The target is immunity protein 30 of a polymorphic toxin system from Micromonospora pisi, possibly a single domain of it. An antibody Fv meets it at a mostly helical site that mixes acidic and hydrophobic side chains and extends into nearby loops. Nothing here is measured in a laboratory: every structure and every effect is a computed prediction.

Target sequence: MVITSFRHIVTRVGEALEAQFPGVNYEEIEPDLRSLVAVVTGHPRHTADFEEEFISLLQSDNPGKTEILQYSMHLLRWPSVRAATENLLLVSDDPRAARTFERILEAFEPDWEDRDLFADFRS

Starting antibody: VH: QVQLVQSGGGVVQPRRSLRLSCAASGFTSSKSATHWVRQAPGKGLEWVAVIFNSGSKKYYADSVKGRFTVSRDNSKNTLYLQMNSLRAEDTSVYYCARYDVDISVPRAKVTASMTWGQGTLVTVSS VL: QPVLTQPPSASGSPGQRVTISCSGSSSKSGRLIVNWYQQLPGTAPKLLIYSHSNRPSGVPDRFSGSKSGTSASLAISGLQSEDEAVYYCAAFRYSLYYSLVFGGGTKLTVL

This is the structural model for those sequences.
């Protein structure tokens, strides 16, 4: 149930970003990113399931992977997702994948390069 | 059983060259990076270089850049460290060490492990 | 490259808890990925902790790692005589370049 809602939002963000090629319209996706985190925080007994979903997303081709993980992990800062991203980076042969993992890891810090692209994180 | 077996060390004069080998067996993961790490007698560990699974991505410590080259032969599952223009300060035990990332399906769990070779002594002496 | 600082030695009695610190030299040390290695006398190093606090298969749970800001810590509880070794922290830098740096090592003596 809640995992189905999570996956539906992830799919919707990916579809929106695919339609926006080559740029990213953060105003279009940020309401869905808020809703995704609200599903996660509203169902804490499912945290292990959501961790698995985020780690699966790291390894997927979803066009929204970077934005979903940056937004969510800036708020949640889950050690399991951080560790998964770090280890995938440490062995990544693909420069594009490595850059994606680097950008996601930056969002775990209070300040980071892409922070102000998200309206919710501008102070 | 995973294993790294090293060979190719020895005593060599300064400004000469030596090639170390690191033969891998038993590994099933495709997500890996193999490091060369050295340890001078009575000293700590010093990172030397890394080569990624594809062999196309490589990085070197500043102390060896331009003198050392990492390469691989996939038909033999063997990595090499070519050491040129050797100096006395290159005297060390050289280790190859493979960092593997394993992904458990269907749980998507990501874990790491590291396998070390037995070490190979290189002595650079006049 | 960052410098990783460890105390050169540590000691404890059997059954006790010992901690080994590892601190970075720069403000960007909080972006490092820290692993811990154990080197028993006359042997190759062994991975003890990866990504700050994770244990590989086969490492006992009396070994634990943590990170706070620019510092990392390895804790060994229930100290045993076979824990006598040199312990290294190591950090991977993921911004700009891939690089690895080792701390100077901490020689642990079991009294």
């Amino acid at each position: 149930m809640v995992i189905t809602s999570f996956r539906h939002i992830v799919t919707r963000v990916g579809e929106a970003l695919e339609a926006q090629f080559p740029g990213v319209n953060y105003e279009e996706i940020e309401p869905d990113l808020r809703s995704l985190v609200a599903v996660v925080t509203g169902h804490p007994r499912h945290t292990a399931d959501f961790e698995e979903e985020f780690i699966s997303l790291l390894q997927s081709d979803n066009p929204g992977k970077t934005e979903i993980l940056q937004y969510s992990m800036h708020l949640l800062r889950w050690p399991s997702v951080r560790a998964a991203t770090e280890n995938l980076l440490l062995v990544s042969d693909d420069p594009r994948a490595a850059r994606t993992f680097e950008r996601i890891l930056e969002a775990f810090e209070p300040d980071w390069e892409d922070r102000d692209l998200f309206a919710d994180f501008r102070s | 059983q995973v294993q790294l077996v090293q060979s190719g060390g020895g005593v060599v004069q300064p400004r000469r060259s030596l090639r170390l080998s690191c033969a891998a067996s038993g590994f099933t993961s495709s997500k890996s990076a193999t490091h060369w790490v050295r340890q001078a007698p009575g000293k700590g560990l010093e990172w030397v270089a890394v080569i990624f699974n594809s062999g196309s991505k490589k990085y070197y410590a500043d102390s060896v850049k331009g003198r050392f080259t990492v390469s691989r032969d996939n038909s033999k599952n063997t990595l090499y460290l070519q050491m040129n223009s050797l100096r006395a300060e290159d005297t060390s035990v050289y280790y190859c060490a493979r960092y593997d990332v394993d992904i458990s399906v269907p749980r998507a769990k990501v874990t790491a492990s590291m396998t070390w070779g037995q070490g190979t002594l290189v002595t650079v002496s006049s | 490259q960052p410098v990783l600082t460890q105390p050169p030695s540590a000691s404890g009695s059997p059954g006790q808890r010992v901690t080994i610190s590892c601190s970075g030299s720069s403000s960007k040390s909080g972006r490092l990925i820290v692993n811990w290695y154990q080197q028993l006398p006359g042997t190759a190093p062994k991975l003890l902790i990866y990504s700050h606090s994770n244990r590989p298969s086969g490492v006992p749970d009396r070994f634990s790692g943590s990170k706070s800001g620019t510092s990392a810590s390895l804790a060994i509880s229930g100290l045993q005589s076979e824990d006598e070794a040199v312990y290294y922290c190591a950090a991977f830098r993921y911004s700009l370049y891939y690089s690895l740096v080792f701390g100077g090592g901490t020689k642990l003596t079991v009294l």

Numbering runs sequentially along each chain, not by an antibody scheme. Antibody residues are marked heavy or light, and unmarked residues belong to the target. Each design is compared with the reference, the best so far, which is initially the starting antibody.

## Design 1

Heavy Tyr99, in CDR-H3, hydrogen-bonds to Asn87 and rests against Leu90. Should I expect heavy Y99G to leave predicted binding intact, or change it?

Change it, much for the worse. No reliable pose emerges. Glycine removes both ring and hydroxyl, and may also loosen the loop.

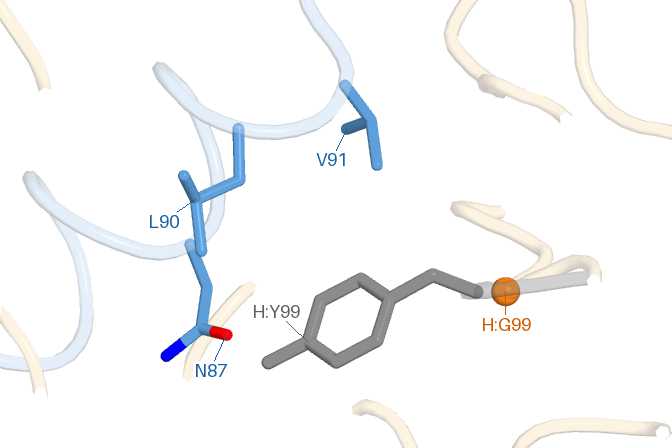
Heavy Y99G is overlaid on the reference pose near Asn87, Leu90 and Val91, with the old side chain gray, the new orange and target residues blue. The close-ups each come from a single predicted structure, whose polar contacts are dashed; only those that persist from model to model count as bonds in the text.

## Design 2

Heavy Ala33, in CDR-H1, touches Val91. Compare heavy A33L with the reference: which is predicted to bind more tightly?

The reference. Leucine still meets Val91, and heavy Lys31 now does too. The contacts do not explain the loss, though leucine may reach too far for the space.

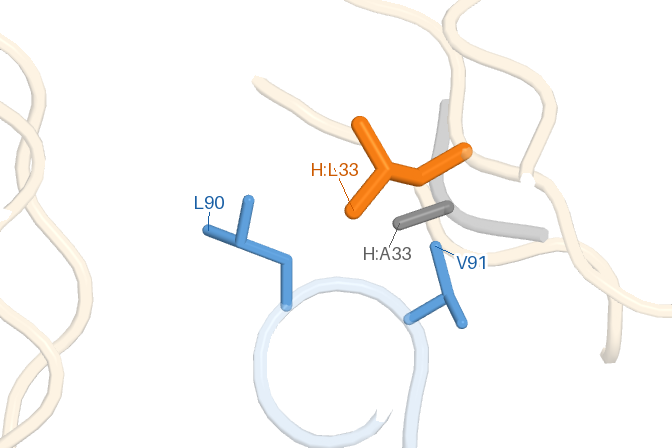
Heavy A33L is shown beside Leu90 and Val91.

## Design 3

Heavy Ile103 lies against Gln59, light Arg31 touches Glu109, and light His52 hydrogen-bonds to Glu86. Does heavy I103K + light R31F + light H52N render the antibody less effective at binding in the model?

Yes, far less effective, and its placement becomes uncertain. Removing a positive charge near Glu109 could hurt, but the three effects cannot be separated.

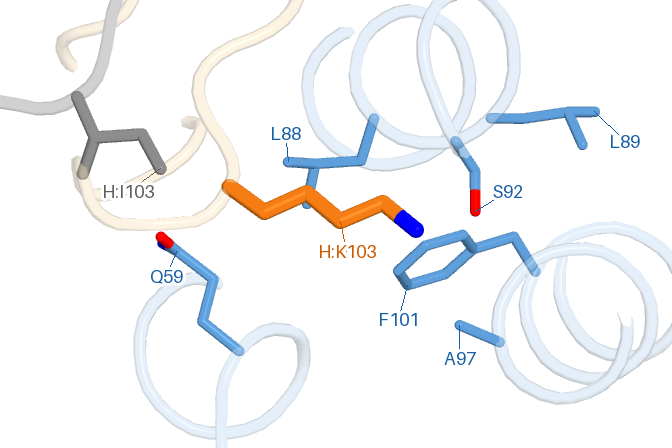
Heavy I103K is overlaid on the reference pose near Gln59, Leu88 and Leu89.

## Design 4

Heavy Val101, in CDR-H3, sits against Asn87 and Val91. Is predicted complex formation favoured or disfavoured by heavy V101L?

Strongly disfavoured, with no dependable pose. Both side chains are hydrophobic, so shape is the likely problem: leucine is longer and branches farther from the backbone.

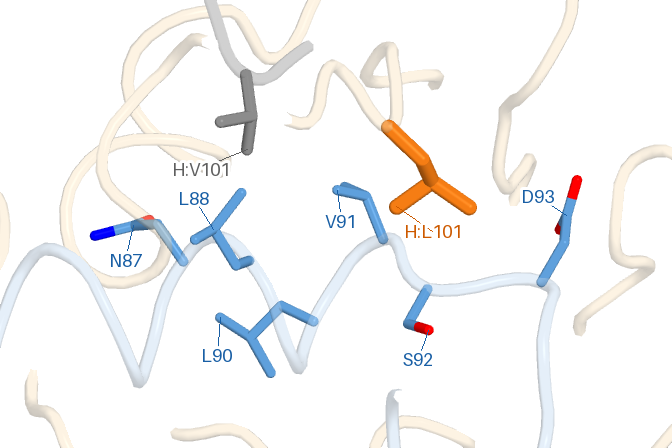
Heavy V101L is overlaid on the reference pose near Asn87, Leu88 and Val91.

## Design 5

Heavy Ser54, in CDR-H2, nestles against Asp93 with backbone and side-chain hydrogen bonds. Should I expect heavy S54K to preserve modelled binding, or change it?

Change it, greatly for the worse. The complex is no longer modelled with confidence. Although lysine complements aspartate in charge, it probably cannot reproduce serine's short-range hydrogen bonding.

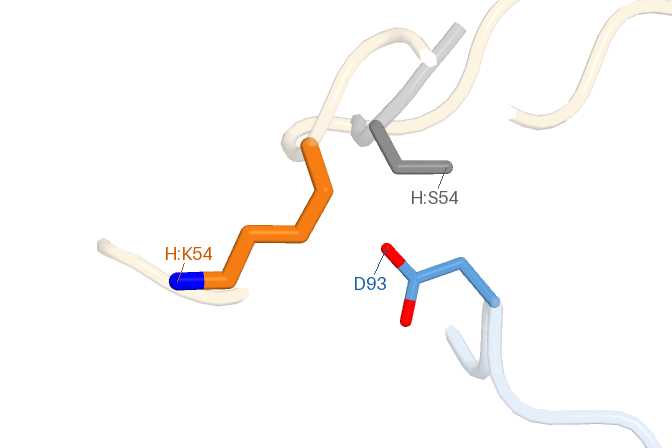
Heavy S54K is shown with Asp93.

## Design 6

Heavy Tyr99 contacts Asn87 and Leu90, heavy Ile103 meets Gln59, and light Phe92 touches Leu90. Compare heavy Y99F + heavy I103N + light F92Y with the reference: which is expected to bind more tightly?

The reference, by a wide margin. The variant has no trustworthy pose. Like glycine, phenylalanine at heavy 99 lacks a hydroxyl for Asn87, but either companion substitution could also be responsible.

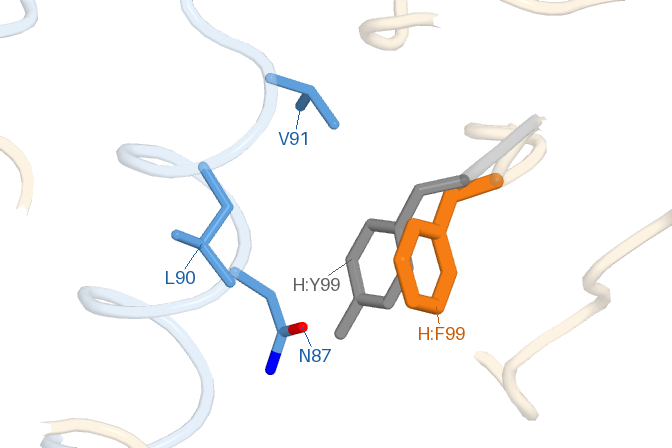
Heavy Y99F is overlaid on the reference pose near Asn87, Leu90 and Val91.

## Design 7

Heavy Phe52 covers Val91, Ser92 and Asp93. In CDR-L3, light Tyr94 touches Leu89, Glu102 and Leu105, while light Tyr98 leans on Leu90 and hydrogen-bonds to its backbone. Does heavy F52W + light Y94S + light Y98F make predicted binding less effective?

Yes, much less, leaving the pose unresolved. One ring grows, another disappears and a third loses its hydroxyl, and any of these might disturb the fit.

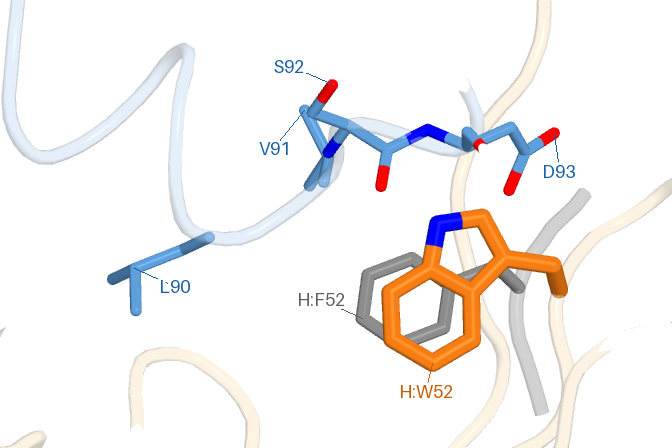
Heavy F52W is overlaid on the reference pose near Val91, Ser92 and Asp93.

## Design 8

Heavy Ser54 hydrogen-bonds to Asp93, and light Phe92 touches Leu90. Light Ser51, in CDR-L2, sits against Ala83 and hydrogen-bonds to Glu86 and Asn87. Is modelled complex formation favoured or disfavoured by heavy S54D + light S51R + light F92Y?

Heavily disfavoured, with no convincing placement. Aspartate may repel Asp93 and arginine may crowd the helix, though neither is tested alone.

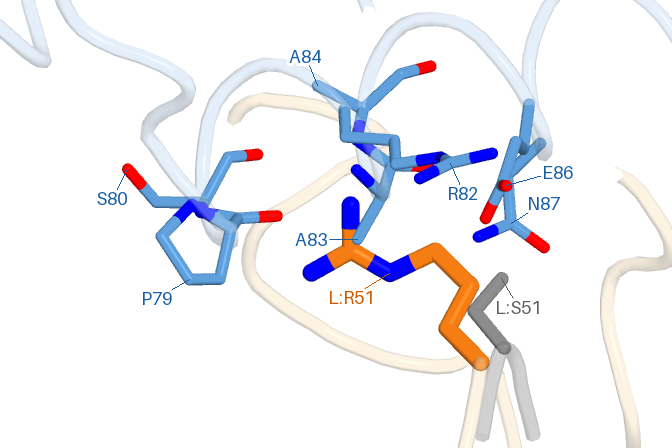
Light S51R is overlaid on the reference pose near Ala83, Glu86 and Asn87.

## Design 9

In CDR-L1, light Arg31 touches Glu109 and light Ile33 lies against Glu86 and Leu90. Light Tyr98 also contacts Leu90. Should I expect light R31L + I33S + Y98W to leave computed binding intact, or change it?

Change it, sharply for the worse. The model cannot settle on a pose. Lost charge and altered packing around Leu90 are both plausible causes.

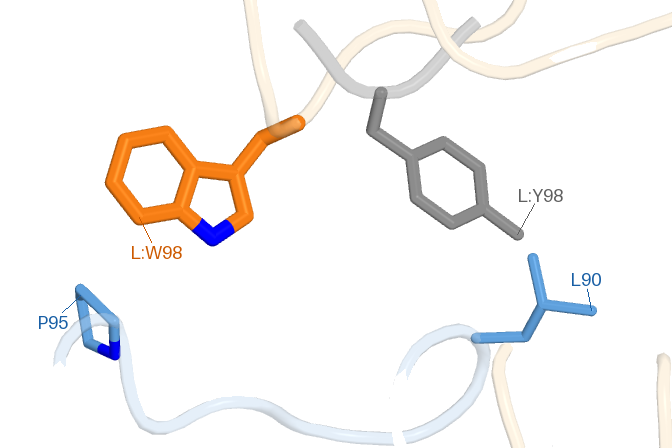
Light Y98W is shown with Leu90 and Pro95.

## Design 10

Heavy Ala33 offers only a methyl group to Val91. Compare heavy A33M with the reference: which has the tighter predicted binding?

The reference. Methionine reaches Leu90 as well as Val91, yet the added contact brings no net benefit. As with leucine, its length may crowd the site.

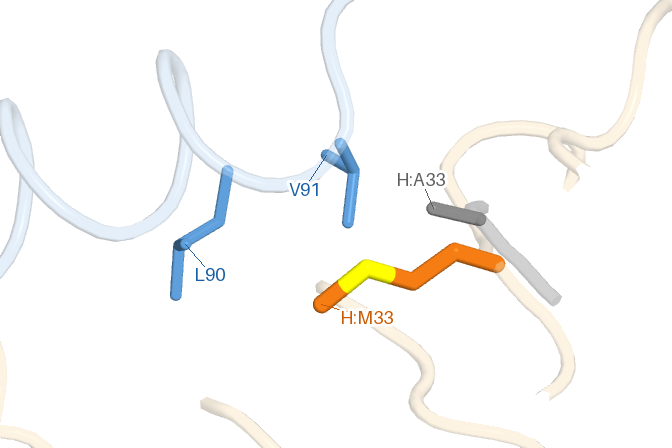
Heavy A33M is shown beside Leu90 and Val91.

## Design 11

Light Tyr94 rests on Leu89, Glu102 and Leu105. Does light Y94K render the antibody less effective at binding in the prediction?

Yes, far less effective, without a reliable pose. Despite the acidic neighbour, charge alone seems insufficient. Slender lysine may be a poor replacement for a broad, flat group.

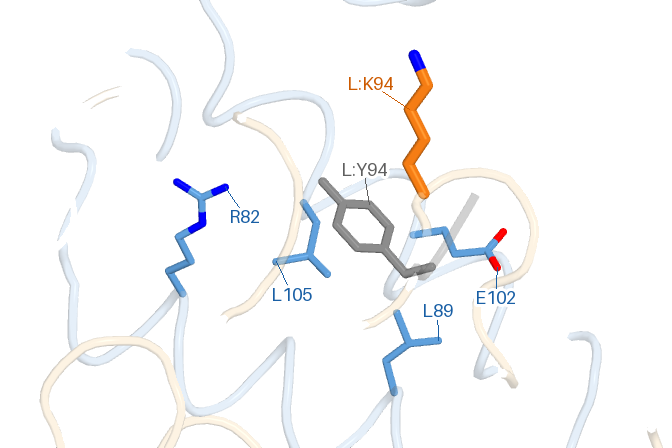
Light Y94K is overlaid on the reference pose near Leu89, Glu102 and Leu105.

## Design 12

Heavy Ala33 has Val91 as its only partner. Is computed complex formation favoured or disfavoured by heavy A33V?

Favoured, and this design becomes the reference. Valine keeps the Val91 contact, probably filling the space without the reach of leucine or methionine.

The light chain's contacts shift too. Light Arg31 gains Glu106 and a hydrogen bond to the Asp111 backbone. Light Tyr94 trades its Leu89 contact for a hydrogen bond to Arg82, and light Tyr98 stops packing against Leu90.

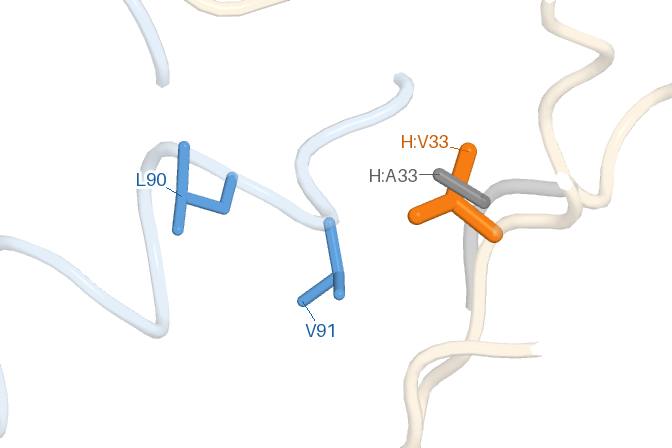
Heavy A33V is shown beside Leu90 and Val91.

## Design 13

Light Ile33 presses against Glu86 and Leu90. Should I expect light I33N to leave predicted binding as it is, or change it?

Change it, for the worse. Asparagine keeps both contacts and hydrogen-bonds to Glu86, but the hydrogen bonds from light His52 to Glu86 and light Arg31 to Asp111 disappear, and CDR-H3 contacts rearrange. A polar amide is probably a poorer neighbour for Leu90.

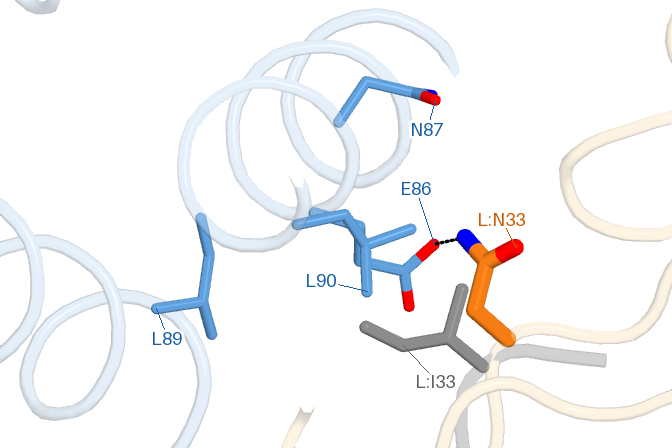
Light I33N is shown with Glu86, Asn87 and Leu90.

## Design 14

Light Tyr50, a framework residue, only grazes Asn87 in the current reference. Compare light Y50F with that reference: which is modelled to bind more tightly?

The Y50F variant, which becomes the reference and retains heavy A33V. Phenylalanine settles against Asn87, while heavy Ile103 gains Ala84 and heavy Val110 gains Ala83. Dropping a hydroxyl that makes no hydrogen bond to the target may allow a closer approach.

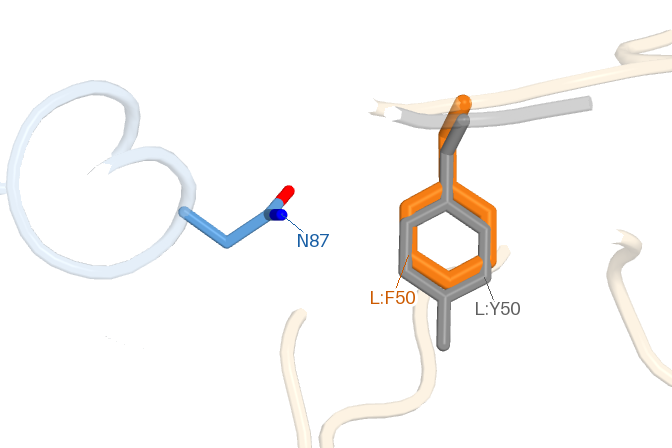
Light Y50F is shown beside Asn87.

## Design 15

Light Asn54, in CDR-L2, just brushes Ala83, and light Phe92 touches Leu90. Light Tyr94 now hydrogen-bonds to Arg82 and rests on Leu105. Does light N54F + F92H + Y94R make the antibody less effective at binding in the model?

No, more effective, and all three are kept. Light Phe54 covers Pro79 and Ala83, and light His92 retains Leu90. Light Arg94 lies against Leu105, hydrogen-bonds to its backbone and forms salt bridges with Glu106 and Glu109. Elsewhere, light His52 loses its Glu86 hydrogen bond and meets Arg82, while heavy Tyr99 leaves Leu90.

Arginine's flat, multi-donor tip may offer what lysine cannot, but the backgrounds differ and no single substitution can take the credit.

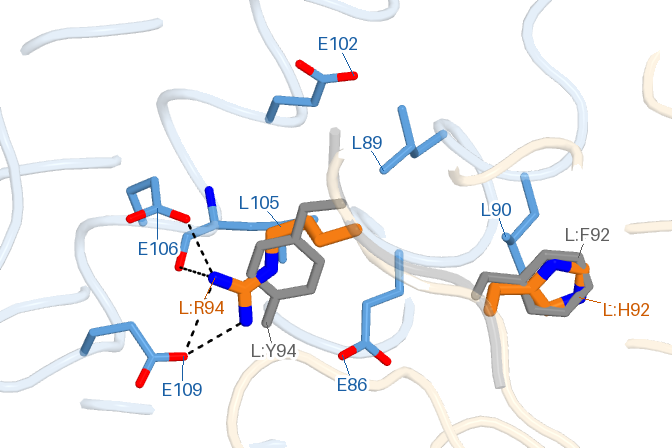
Light Y94R and F92H are shown with Leu90, Leu105, Glu106 and Glu109.

## What the target wants

The best design carries heavy A33V and light Y50F + N54F + F92H + Y94R. Its interface is confidently modelled, and its predicted binding is far better than the starting antibody's.

Final antibody: VH: QVQLVQSGGGVVQPRRSLRLSCAASGFTSSKSVTHWVRQAPGKGLEWVAVIFNSGSKKYYADSVKGRFTVSRDNSKNTLYLQMNSLRAEDTSVYYCARYDVDISVPRAKVTASMTWGQGTLVTVSS VL: QPVLTQPPSASGSPGQRVTISCSGSSSKSGRLIVNWYQQLPGTAPKLLIFSHSFRPSGVPDRFSGSKSGTSASLAISGLQSEDEAVYYCAAHRRSLYYSLVFGGGTKLTVL

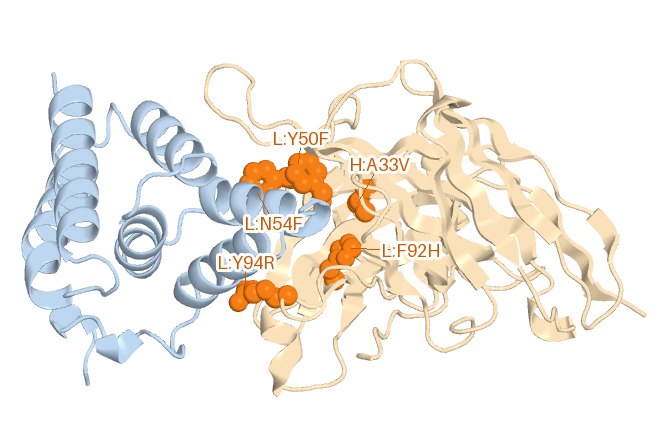
The final complex shows the target in pale blue, the antibody in pale orange and side chains that differ from the start as orange spheres.

The predictions favour closely fitted hydrophobic residues around Asn87, Leu90 and Val91: valine at heavy 33 and 101, isoleucine at light 33 and phenylalanine at light 50. They also favour keeping heavy Tyr99 for its hydrogen bond to Asn87 and heavy Ser54 for those to Asp93.

Other features of the best model are tested only in combination. These include heavy Phe52 over Val91 to Asp93, light Ser51 against Glu86 and Asn87, light Phe54 over Pro79 and Ala83, light His92 on Leu90, and light Arg31 and Arg94 facing Glu106 and Glu109.

The predictions disfavour long side chains at heavy 33, leucine at heavy 101, glycine at heavy 99 and asparagine at light 33. They also warn against adding lysine simply because an acid is nearby, as at heavy 54 and light 94. On this surface, complementary charge appears to help only when the shape also fits.